# Tuning a minibinder against a bacterial DNA repair methyltransferase

The target is a bacterial methylated-DNA--protein-cysteine methyltransferase, which repairs DNA by transferring a methyl group from a damaged base to one of its own cysteines. Its site for the binder spans helices and loops, mixing lysines and arginines with exposed nonpolar side chains.

Target sequence: MNKIFYTSCDTVTGKIFIASSADGLCKISLTDGGEGEEDFFAWIKKNYPGWEIKENKEKNTCVIKQLEDYFSGKLKIFDLKLDLKGTPFQMKVWESLKKIPYGQTRTYKEIAEITGKKRAFRAVGGANRANPLPVIIPCHRVIGSDGSLTGYAGKKGLHIKEFLLKLEKP

Starting binder, 69 residues: GLSEEEEAELDEISEALESEWIASNREFPREYRALEDAGASDEELDDLADRYREIEDAIWAQAEVVEEQ

The two are predicted to dock like this:
Amino acid sequence: MNKIFYTSCDTVTGKIFIASSADGLCKISLTDGGEGEEDFFAWIKKNYPGWEIKENKEKNTCVIKQLEDYFSGKLKIFDLKLDLKGTPFQMKVWESLKKIPYGQTRTYKEIAEITGKKRAFRAVGGANRANPLPVIIPCHRVIGSDGSLTGYAGKKGLHIKEFLLKLEKP
Amino acid sequence: GLSEEEEAELDEISEALESEWIASNREFPREYRALEDAGASDEELDDLADRYREIEDAIWAQAEVVEEQ
């Protein structure tokens, strides 16, 4: 059936919201990164118009467990079924991000070269910003060409990006 | 297609815009923390955030024009 199952949980980054369809994990919102509960549900309604939205922690238990293991340093590679919605270009960027190994980074230019886009920071940055699954799809591993940190979940999310990078490369 | 000169101009503009975007992302949290430490009100902090959002929006708008060439 056309159902989205959501839950929230507390993490070291603050409260997060998680949504899954029958086909897999489709949305994570990091509330302390500036994407709160209202934004989370608006995203679901936009991308799954007319679908039933139900709270159900059990449908998201695997996601929660892996996030807990990631934040504790026990998990480096997520093994989750994903239900992604995006443009062909966004999908190329997100697939490229998933290939960045734990503890490594890439520049926006490097990601753009893989996807074939010229003059790259806006196009890749836009796809990074539109990432429906922060942490899982590691948009935090993309940095500016001078090595400095740039946009993550809006500018307020830079603290979360710093935390994630430090966790992966202490 | 674009001439070599036109391509070089667009590359130069794009690199400048990326540098501007990087600088904005570095300066905002620094200024925010400084205002917070100085006892700034929530309204003053929100005003700062709004100014940086406008800066980023302007950079993004210019980058979109360059990208569409």
């Amino acid at each position: 059936m056309n159902k989205i199952f959501y839950t929230s949980c507390d993490t070291v980054t603050g409260k997060i919201f998680i949504a899954s369809s029958a086909d897999g994990l489709c949305k994570i919102s990091l509330t302390d990164g500036g994407e709160g509960e209202e934004d989370f549900f608006a995203w679901i309604k936009k991308n799954y118009p007319g679908w039933e939205i139900k709270e159900n922690k059990e449908k998201n238990t695997c996601v929660i467990k892996q996030l807990e293991d990631y934040f504790s340093g026990k998990l480096k590679i997520f093994d989750l079924k994903l239900d992604l919605k995006g443009t062909p270009f966004q999908m190329k960027v997100w697939e490229s991000l998933k290939k960045i190994p734990y503890g490594q980074t890439r520049t926006y230019k490097e990601i753009a070269e893989i996807t074939g886009k010229k003059r790259a920071f806006r196009a890749v940055g836009g796809a990074n910003r539109a990432n429906p699954l922060p942490v899982i799809i590691p948009c935090h591993r993309v940095i500016g060409s001078d090595g400095s940190l740039t946009g993550y979940a809006g500018k307020k999310g830079l603290h979360i990006k710093e935390f994630l990078l430090k966790l992966e490369k202490p | 297609g674009l001439s070599e000169e036109e391509e070089a101009e667009l590359d130069e503009i794009s690199e400048a815009l990326e540098s501007e975007w990087i600088a904005s992302n570095r300066e905002f949290p620094r200024e925010y923390r400084a205002l917070e430490d100085a006892g700034a009100s929530d309204e003053e902090l929100d005003d700062l955030a709004d100014r940086y959002r406008e800066i980023e929006d302007a950079i993004w708008a210019q980058a979109e024009v360059v990208e569409e060439q």

Every structure and binding outcome here comes from prediction rather than measurement. Residues numbered up to 69 below are the binder's; higher numbers are the target's.

Initially, the binder's first helix surrounds target R119 with E7, L10, D11 and S14, and covers F121 with L17, E18 and W21. On its second helix, W60, A63, E64 and E67 meet R122, while E56 pairs with R129. Each candidate modifies the template, meaning the best design so far.

## 1. L10H + S14Y + L17V

Note that L10H + S14Y + L17V is expected to weaken the complex greatly. In the template, L10 and S14 lie against R119, and L17 against F121. The candidate cannot be placed reliably on the target. Crowding by tyrosine and lost leucine contacts are both plausible causes.

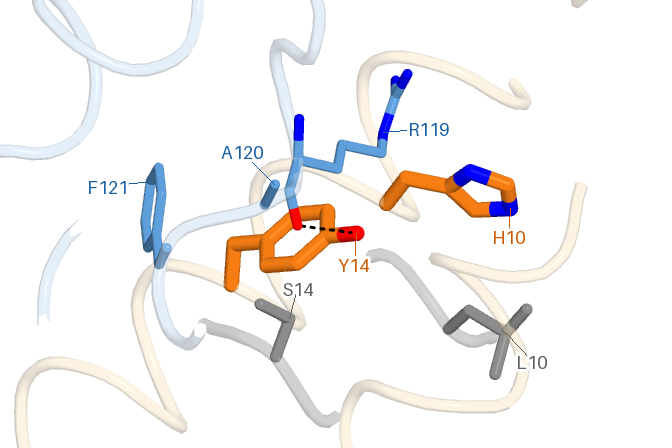
S14Y and L10H near target R119, A120 and F121, with old side chains gray, new ones orange and target residues blue. Throughout, dashed lines are the polar contacts of just the one model drawn; a bond that most other predictions lack is treated as absent in the text.

## 2. D11N + E18D + I59Y

Consider D11N + E18D + I59Y. Predicted affinity falls far below the template's, and no dependable complex emerges. Asparagine removes the charge that pairs D11 with R119, while the other changes alter two neighbours of F121. Any of these could contribute.

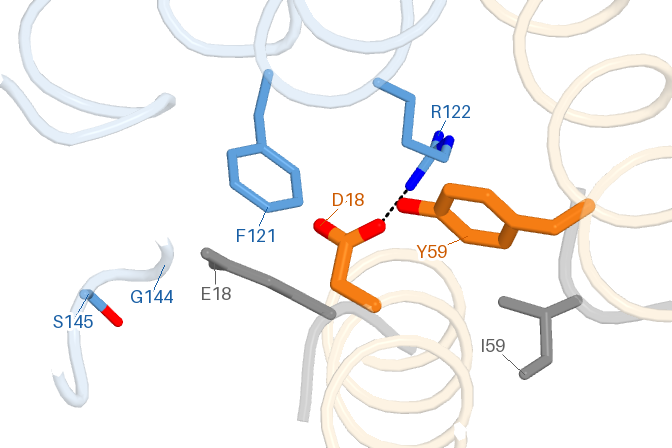
E18D and I59Y near target F121, R122 and S145.

## 3. E18L + P29V + W60F

Predicted binding strength for E18L + P29V + W60F is higher than for the template. L18 gives up a hydrogen bond to S145 but stays against F121, whose ring probably suits a nonpolar neighbour. V29 keeps the L158 contact and may relieve the strain of proline in a helix. F60 retains only R122 among tryptophan's partners. Elsewhere, D11 gains a salt bridge to K118. All three changes carry forward, their separate contributions unknown.

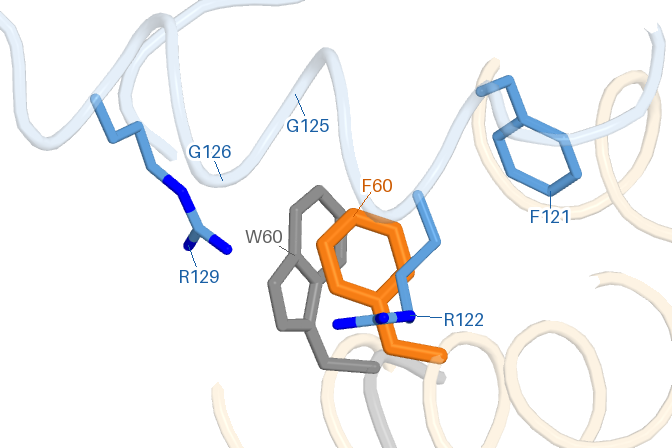
W60F near target R122, G125, G126 and R129.

## 4. L10Y + R26F + E67S

Carrying L10Y + R26F + E67S, the binder is predicted to be severely impaired relative to the template. Its placement becomes uncertain. The changes remove the charges behind two salt bridges, R26 to D146 and E67 to R122, and enlarge the side chain beside R119. Serine may also be too short for E67's hydrogen bonds to the target backbone.

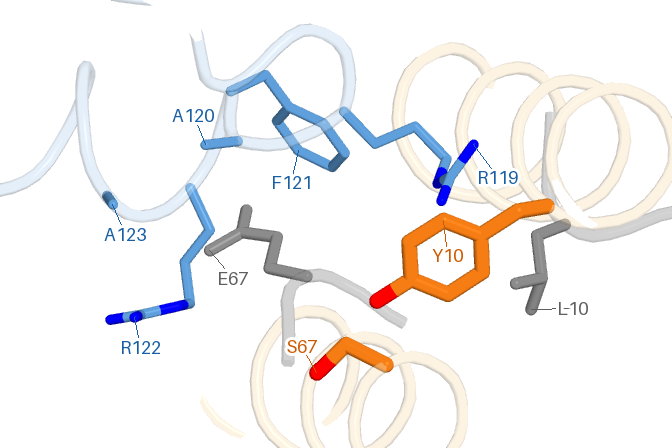
E67S and L10Y, overlaid on the template's pose, near target R119, R122 and A123.

## 5. N25Q + D42E

The N25Q + D42E candidate's modelled grip is looser than the template's. Q25 still touches T150, E42 adds a salt bridge to K156, and further contacts appear elsewhere. These contacts do not explain the decline.

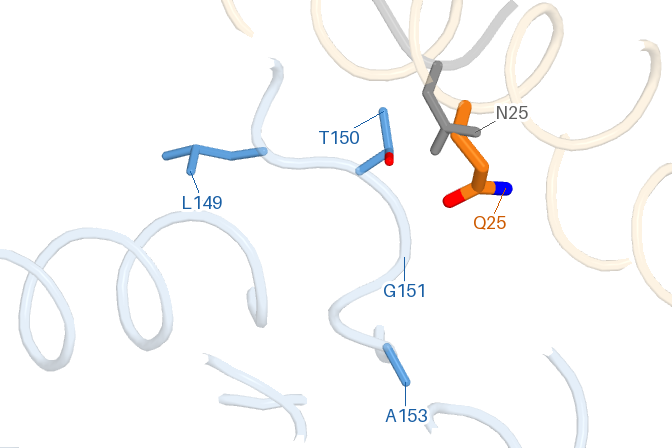
N25Q near target T150 and G151.

## 6. R26G + R53H

The R26G + R53H candidate, set against the template, is computed to be a roughly equivalent binder. G26 loses the salt bridge to D146, H53 loses a glancing contact with A153, and E67 loses its hydrogen bonds to the target backbone. These interactions appear dispensable here. The template stays.

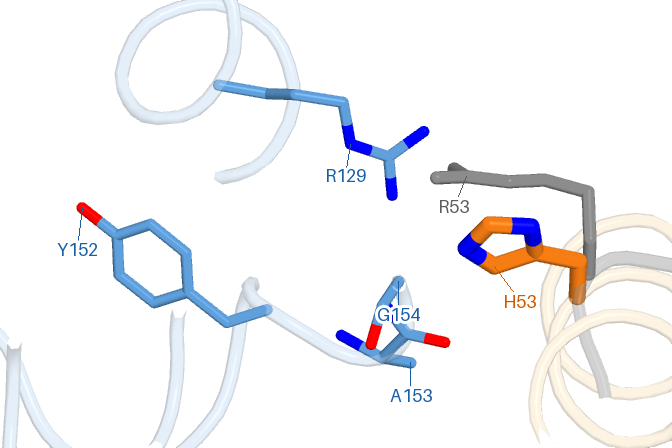
R53H near target R129 and A153.

## 7. N25S + R33Y

Note that N25S + R33Y is expected to strengthen the complex. S25 keeps the T150 contact. Where R33 offers a salt bridge to E162, Y33 hydrogen-bonds to that glutamate and also rests against L158 and H159. A ring with a polar tip plausibly suits this mixed surface. W21 also gains contact with T150, and E36 a hydrogen bond to H159. Both changes enter the template.

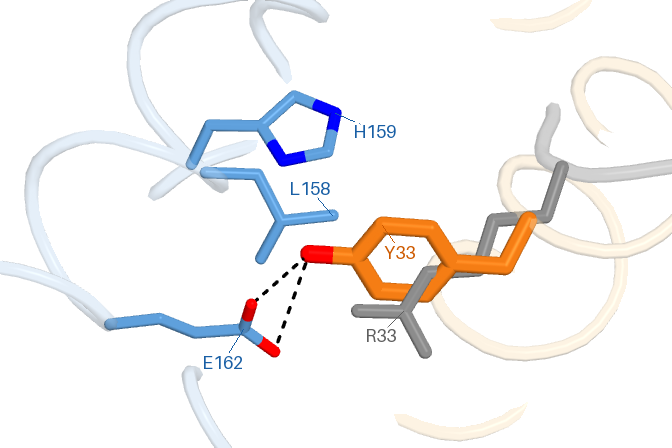
R33Y near target L158, H159 and E162.

## 8. R26H + Y33D

Consider R26H + Y33D. Relative to the template, predicted affinity is lowered. D33 finds a salt bridge to K155 but abandons L158, H159 and E162, while H26 loses D146. Because candidate 6 tolerates losing that pairing, the missing tyrosine is the likelier cause.

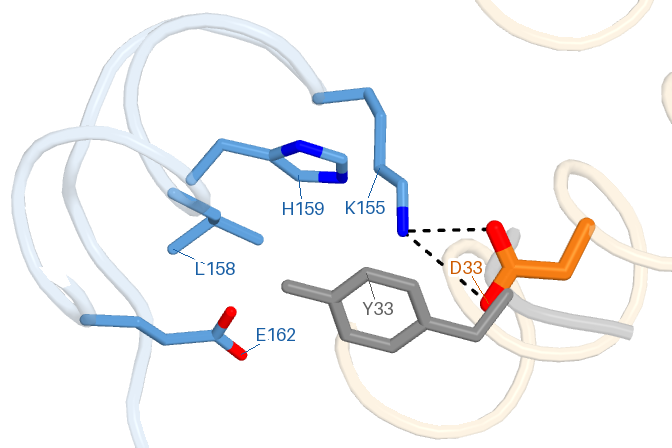
Y33D near target K155, L158, H159 and E162.

## 9. L10Q + Y33R + E56D

Computed binding strength for L10Q + Y33R + E56D is far lower than for the template. R33 restores the E162 salt bridge at the expense of the ring's contacts. Q10 remains beside R119 but is more polar, and the shorter D56 scarcely reaches R129, which pairs with D57 instead. Several costs may be adding up.

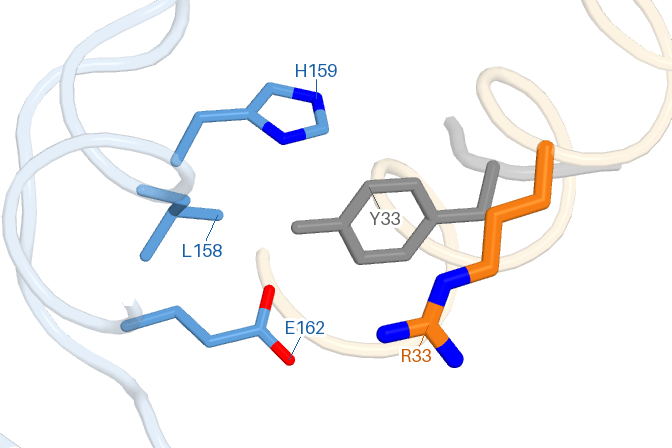
Y33R near target L158, H159 and E162.

## 10. W21V + V29I + F60E

Carrying W21V + V29I + F60E, the binder is expected to bind much less well than the template. No trustworthy arrangement is found. W21 spans Y108, F121, T150 and G151, a surface valine could hardly cover. That makes it a natural suspect, although the changes beside L158 and R122 may contribute.

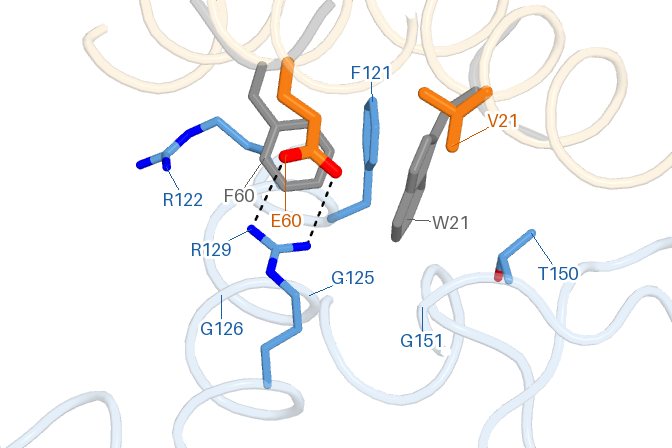
W21V and F60E near target F121, R122, T150 and G151.

## 11. E15W + L17M

The E15W + L17M candidate's predicted grip is far looser than the template's, with no well-defined position on the target. Tryptophan puts neutral bulk where E15 pairs with K109, and methionine substitutes a more flexible chain for the leucine against F121. Their effects cannot be separated.

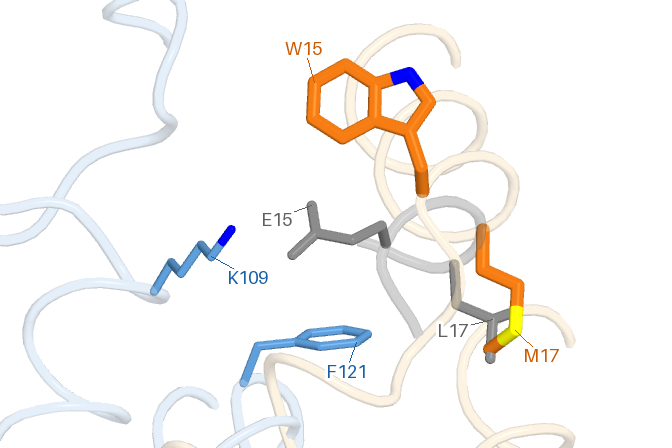
E15W and L17M, overlaid on the template's pose, near target K109 and F121.

## 12. R26N + F28Y

The R26N + F28Y candidate, set against the template, is modelled as a weaker binder. N26 trades the D146 salt bridge for a hydrogen bond, and Y28 keeps the A153 contact. Farther away, D11 loses its pairing with K118. That loss or the added hydroxyl might matter, but the contacts give no clear answer.

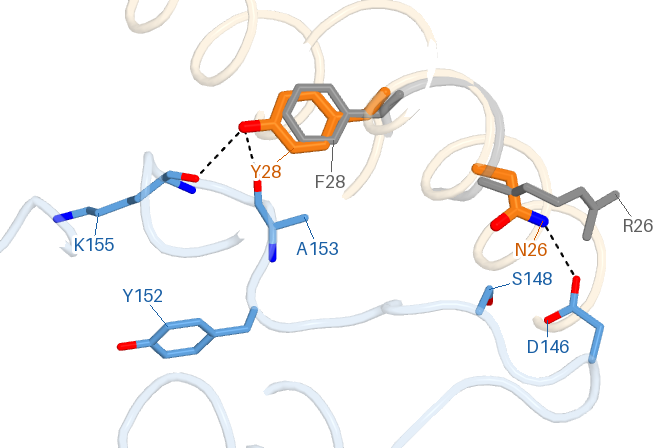
F28Y and R26N near target D146, S148 and A153.

## 13. E36D + E67R

Note that E36D + E67R is expected to weaken the complex sharply. The binder has no reliable placement. Reversing the charge of E67, a partner of R122, probably turns attraction into repulsion, and shortening E36 may put H159 out of hydrogen-bonding reach.

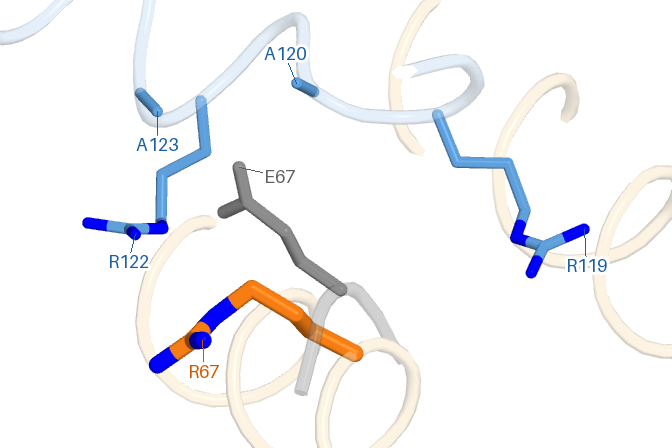
E67R, overlaid on the template's pose, near target R119, A120 and R122.

## 14. E7P + F28Y + A49F + E56D

Consider E7P + F28Y + A49F + E56D. Computed affinity drops far below the template's, leaving the new contacts uncertain. Proline removes an acidic partner of R119 and may distort the first helix, while D56 may struggle to reach R129, as in candidate 9. The two aromatic changes near A153 cannot be judged separately.

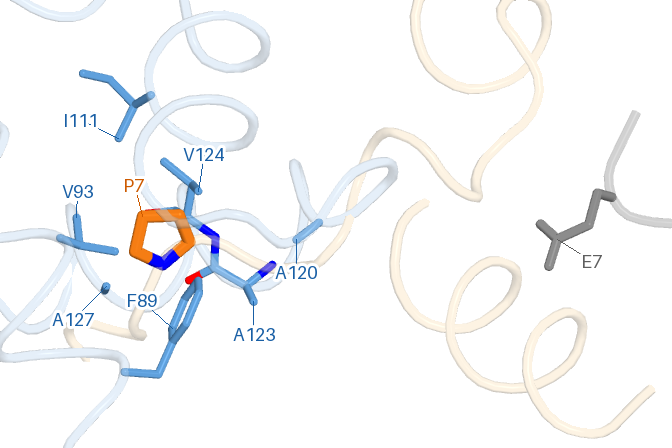
E7P, overlaid on the template's pose, with target residues including A120, A123 and V124.

## 15. I22T + R53K

Predicted binding strength for I22T + R53K seems about level with the template's. T22 keeps contact with D146 but loses G144, and K53 leaves a positive charge near R129, just as arginine does. The interface changes little, and the template is retained.

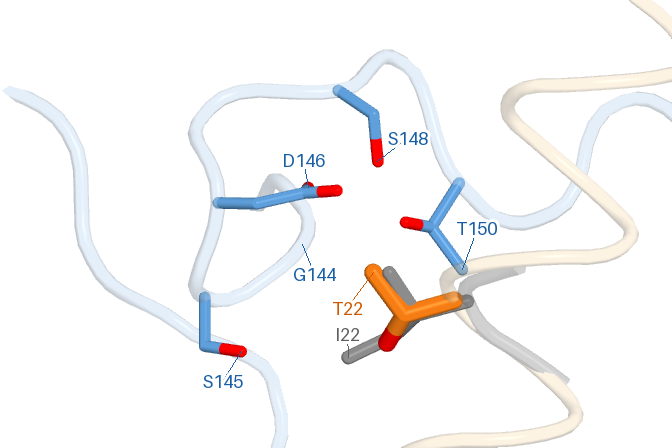
I22T near target G144, S145 and D146.

## 16. V66Y + E67Y

Carrying V66Y + E67Y, the binder is computed to be greatly impaired relative to the template. Y66 finds no lasting partner. Y67 lies against R119 and F121 but forfeits the R122 salt bridge, and A63 and E64 also lose their packing against R122. The new ring apparently cannot compensate for releasing that arginine.

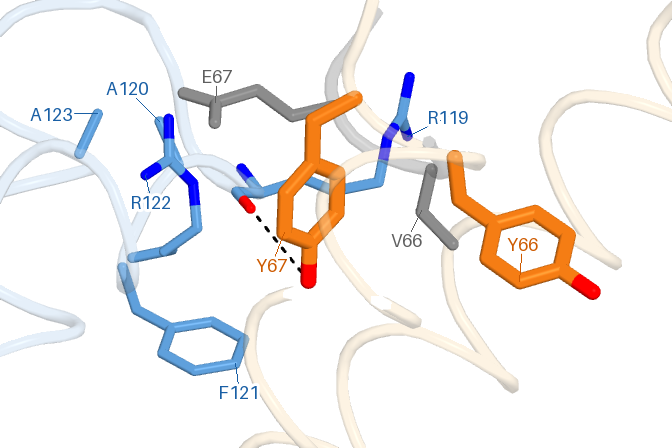
E67Y and V66Y near target R119, F121 and R122.

## 17. Y33T + F60E

The Y33T + F60E candidate's expected grip is looser than the template's. T33 loses all of tyrosine's contacts. E60 stays against R122 and pairs with R129, but E56 loses that same partner, so one salt bridge merely replaces another. Candidate 10 shares F60E and fares much worse, which supports the suspicion about W21V.

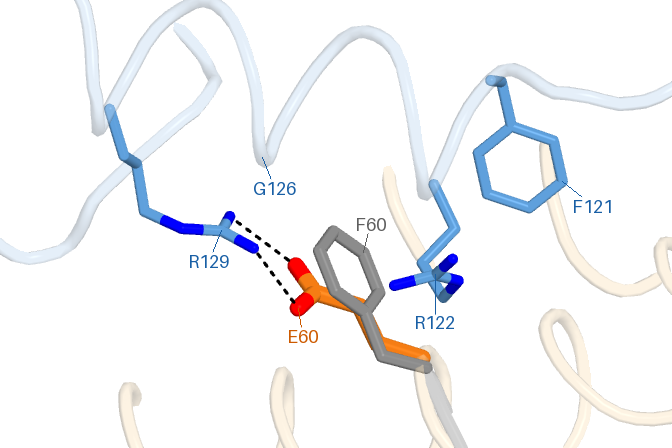
F60E near target R122 and R129.

## 18. L17N + D42S + V66T

The L17N + D42S + V66T candidate, set against the template, is predicted to be a far weaker binder, without a convincing bound arrangement. In the template, D42 and V66 only graze K155 and R119, whereas L17 sits against F121. Making that nonpolar contact polar is the likeliest problem.

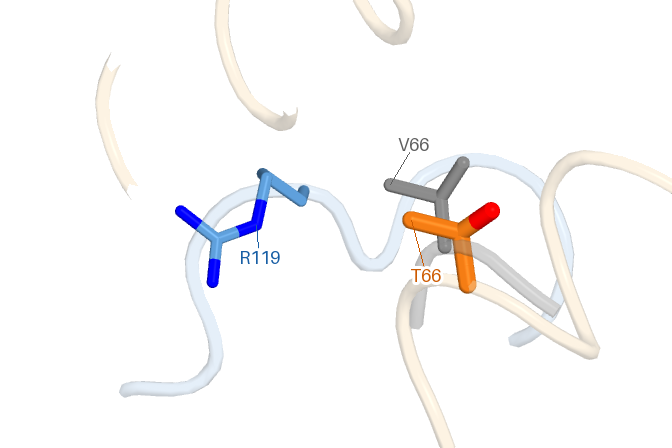
V66T, overlaid on the template's pose, near target R119.

## 19. E15Q + I22T + A49Y + A58S

Note that E15Q + I22T + A49Y + A58S is expected to strengthen the complex. Where A49 only brushes A153, Y49 lies along A153, G154 and K155. Q15 holds K109 by a hydrogen bond in place of a salt bridge, T22 behaves as in candidate 15, and S58 has no steady target partner. Covering the loop with tyrosine is the most plausible benefit, though no candidate isolates it. All four changes carry forward.

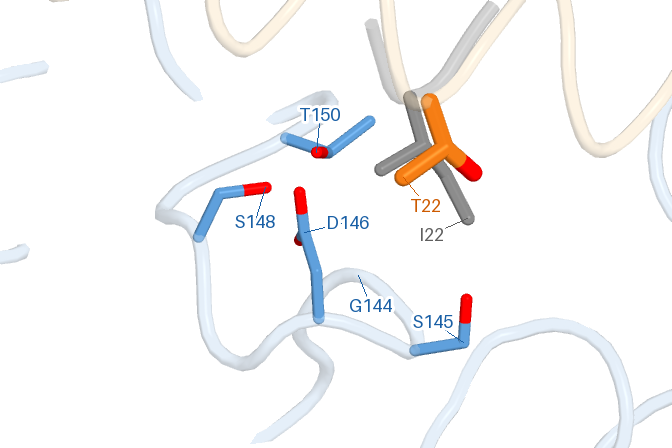
I22T with target G144, D146 and T150.

## The resulting design

Candidate 19 is the best overall and is predicted to bind far better than the start. It carries E15Q + E18L + I22T + N25S + P29V + R33Y + A49Y + A58S + W60F, and its interface is modelled with confidence.

Final sequence: GLSEEEEAELDEISQALLSEWTASSREFVREYYALEDAGASDEELDDLYDRYREIEDSIFAQAEVVEEQ

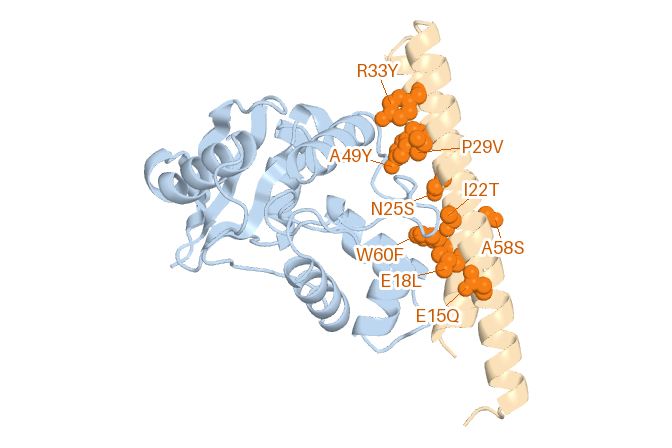
The final complex, with the target pale blue, the binder pale orange and side chains that differ from the start as orange spheres.

## What this target wants from a binder

Every candidate combines changes, so preferences at single positions are inferences. The predictions favor a nonpolar centre around target F121, with leucines at binder positions 17 and 18 and tryptophan at 21. Nearby, L10 and F60 supply nonpolar surfaces for R119 and R122.

Around this centre, they favor acidic partners for the target's positive charges: E7 and D11 for R119, E56 for R129, and E67 for R122. They also favor tyrosines that extend the contact surface, at 33 against L158, H159 and E162, and at 49 along the loop from A153 to K155. Positions 22 and 53 appear more forgiving, and the salt bridge from 26 can be spared in at least one setting.

The predictions argue against replacing L10, L17 or E67, since every candidate doing so suffers a large loss. They also discourage shrinking W21, shortening E56, removing the ring at 33 or placing proline at 7. An extra salt bridge alone is a poor guide: the favored designs cover more of the target's surface while keeping acidic partners for its arginines.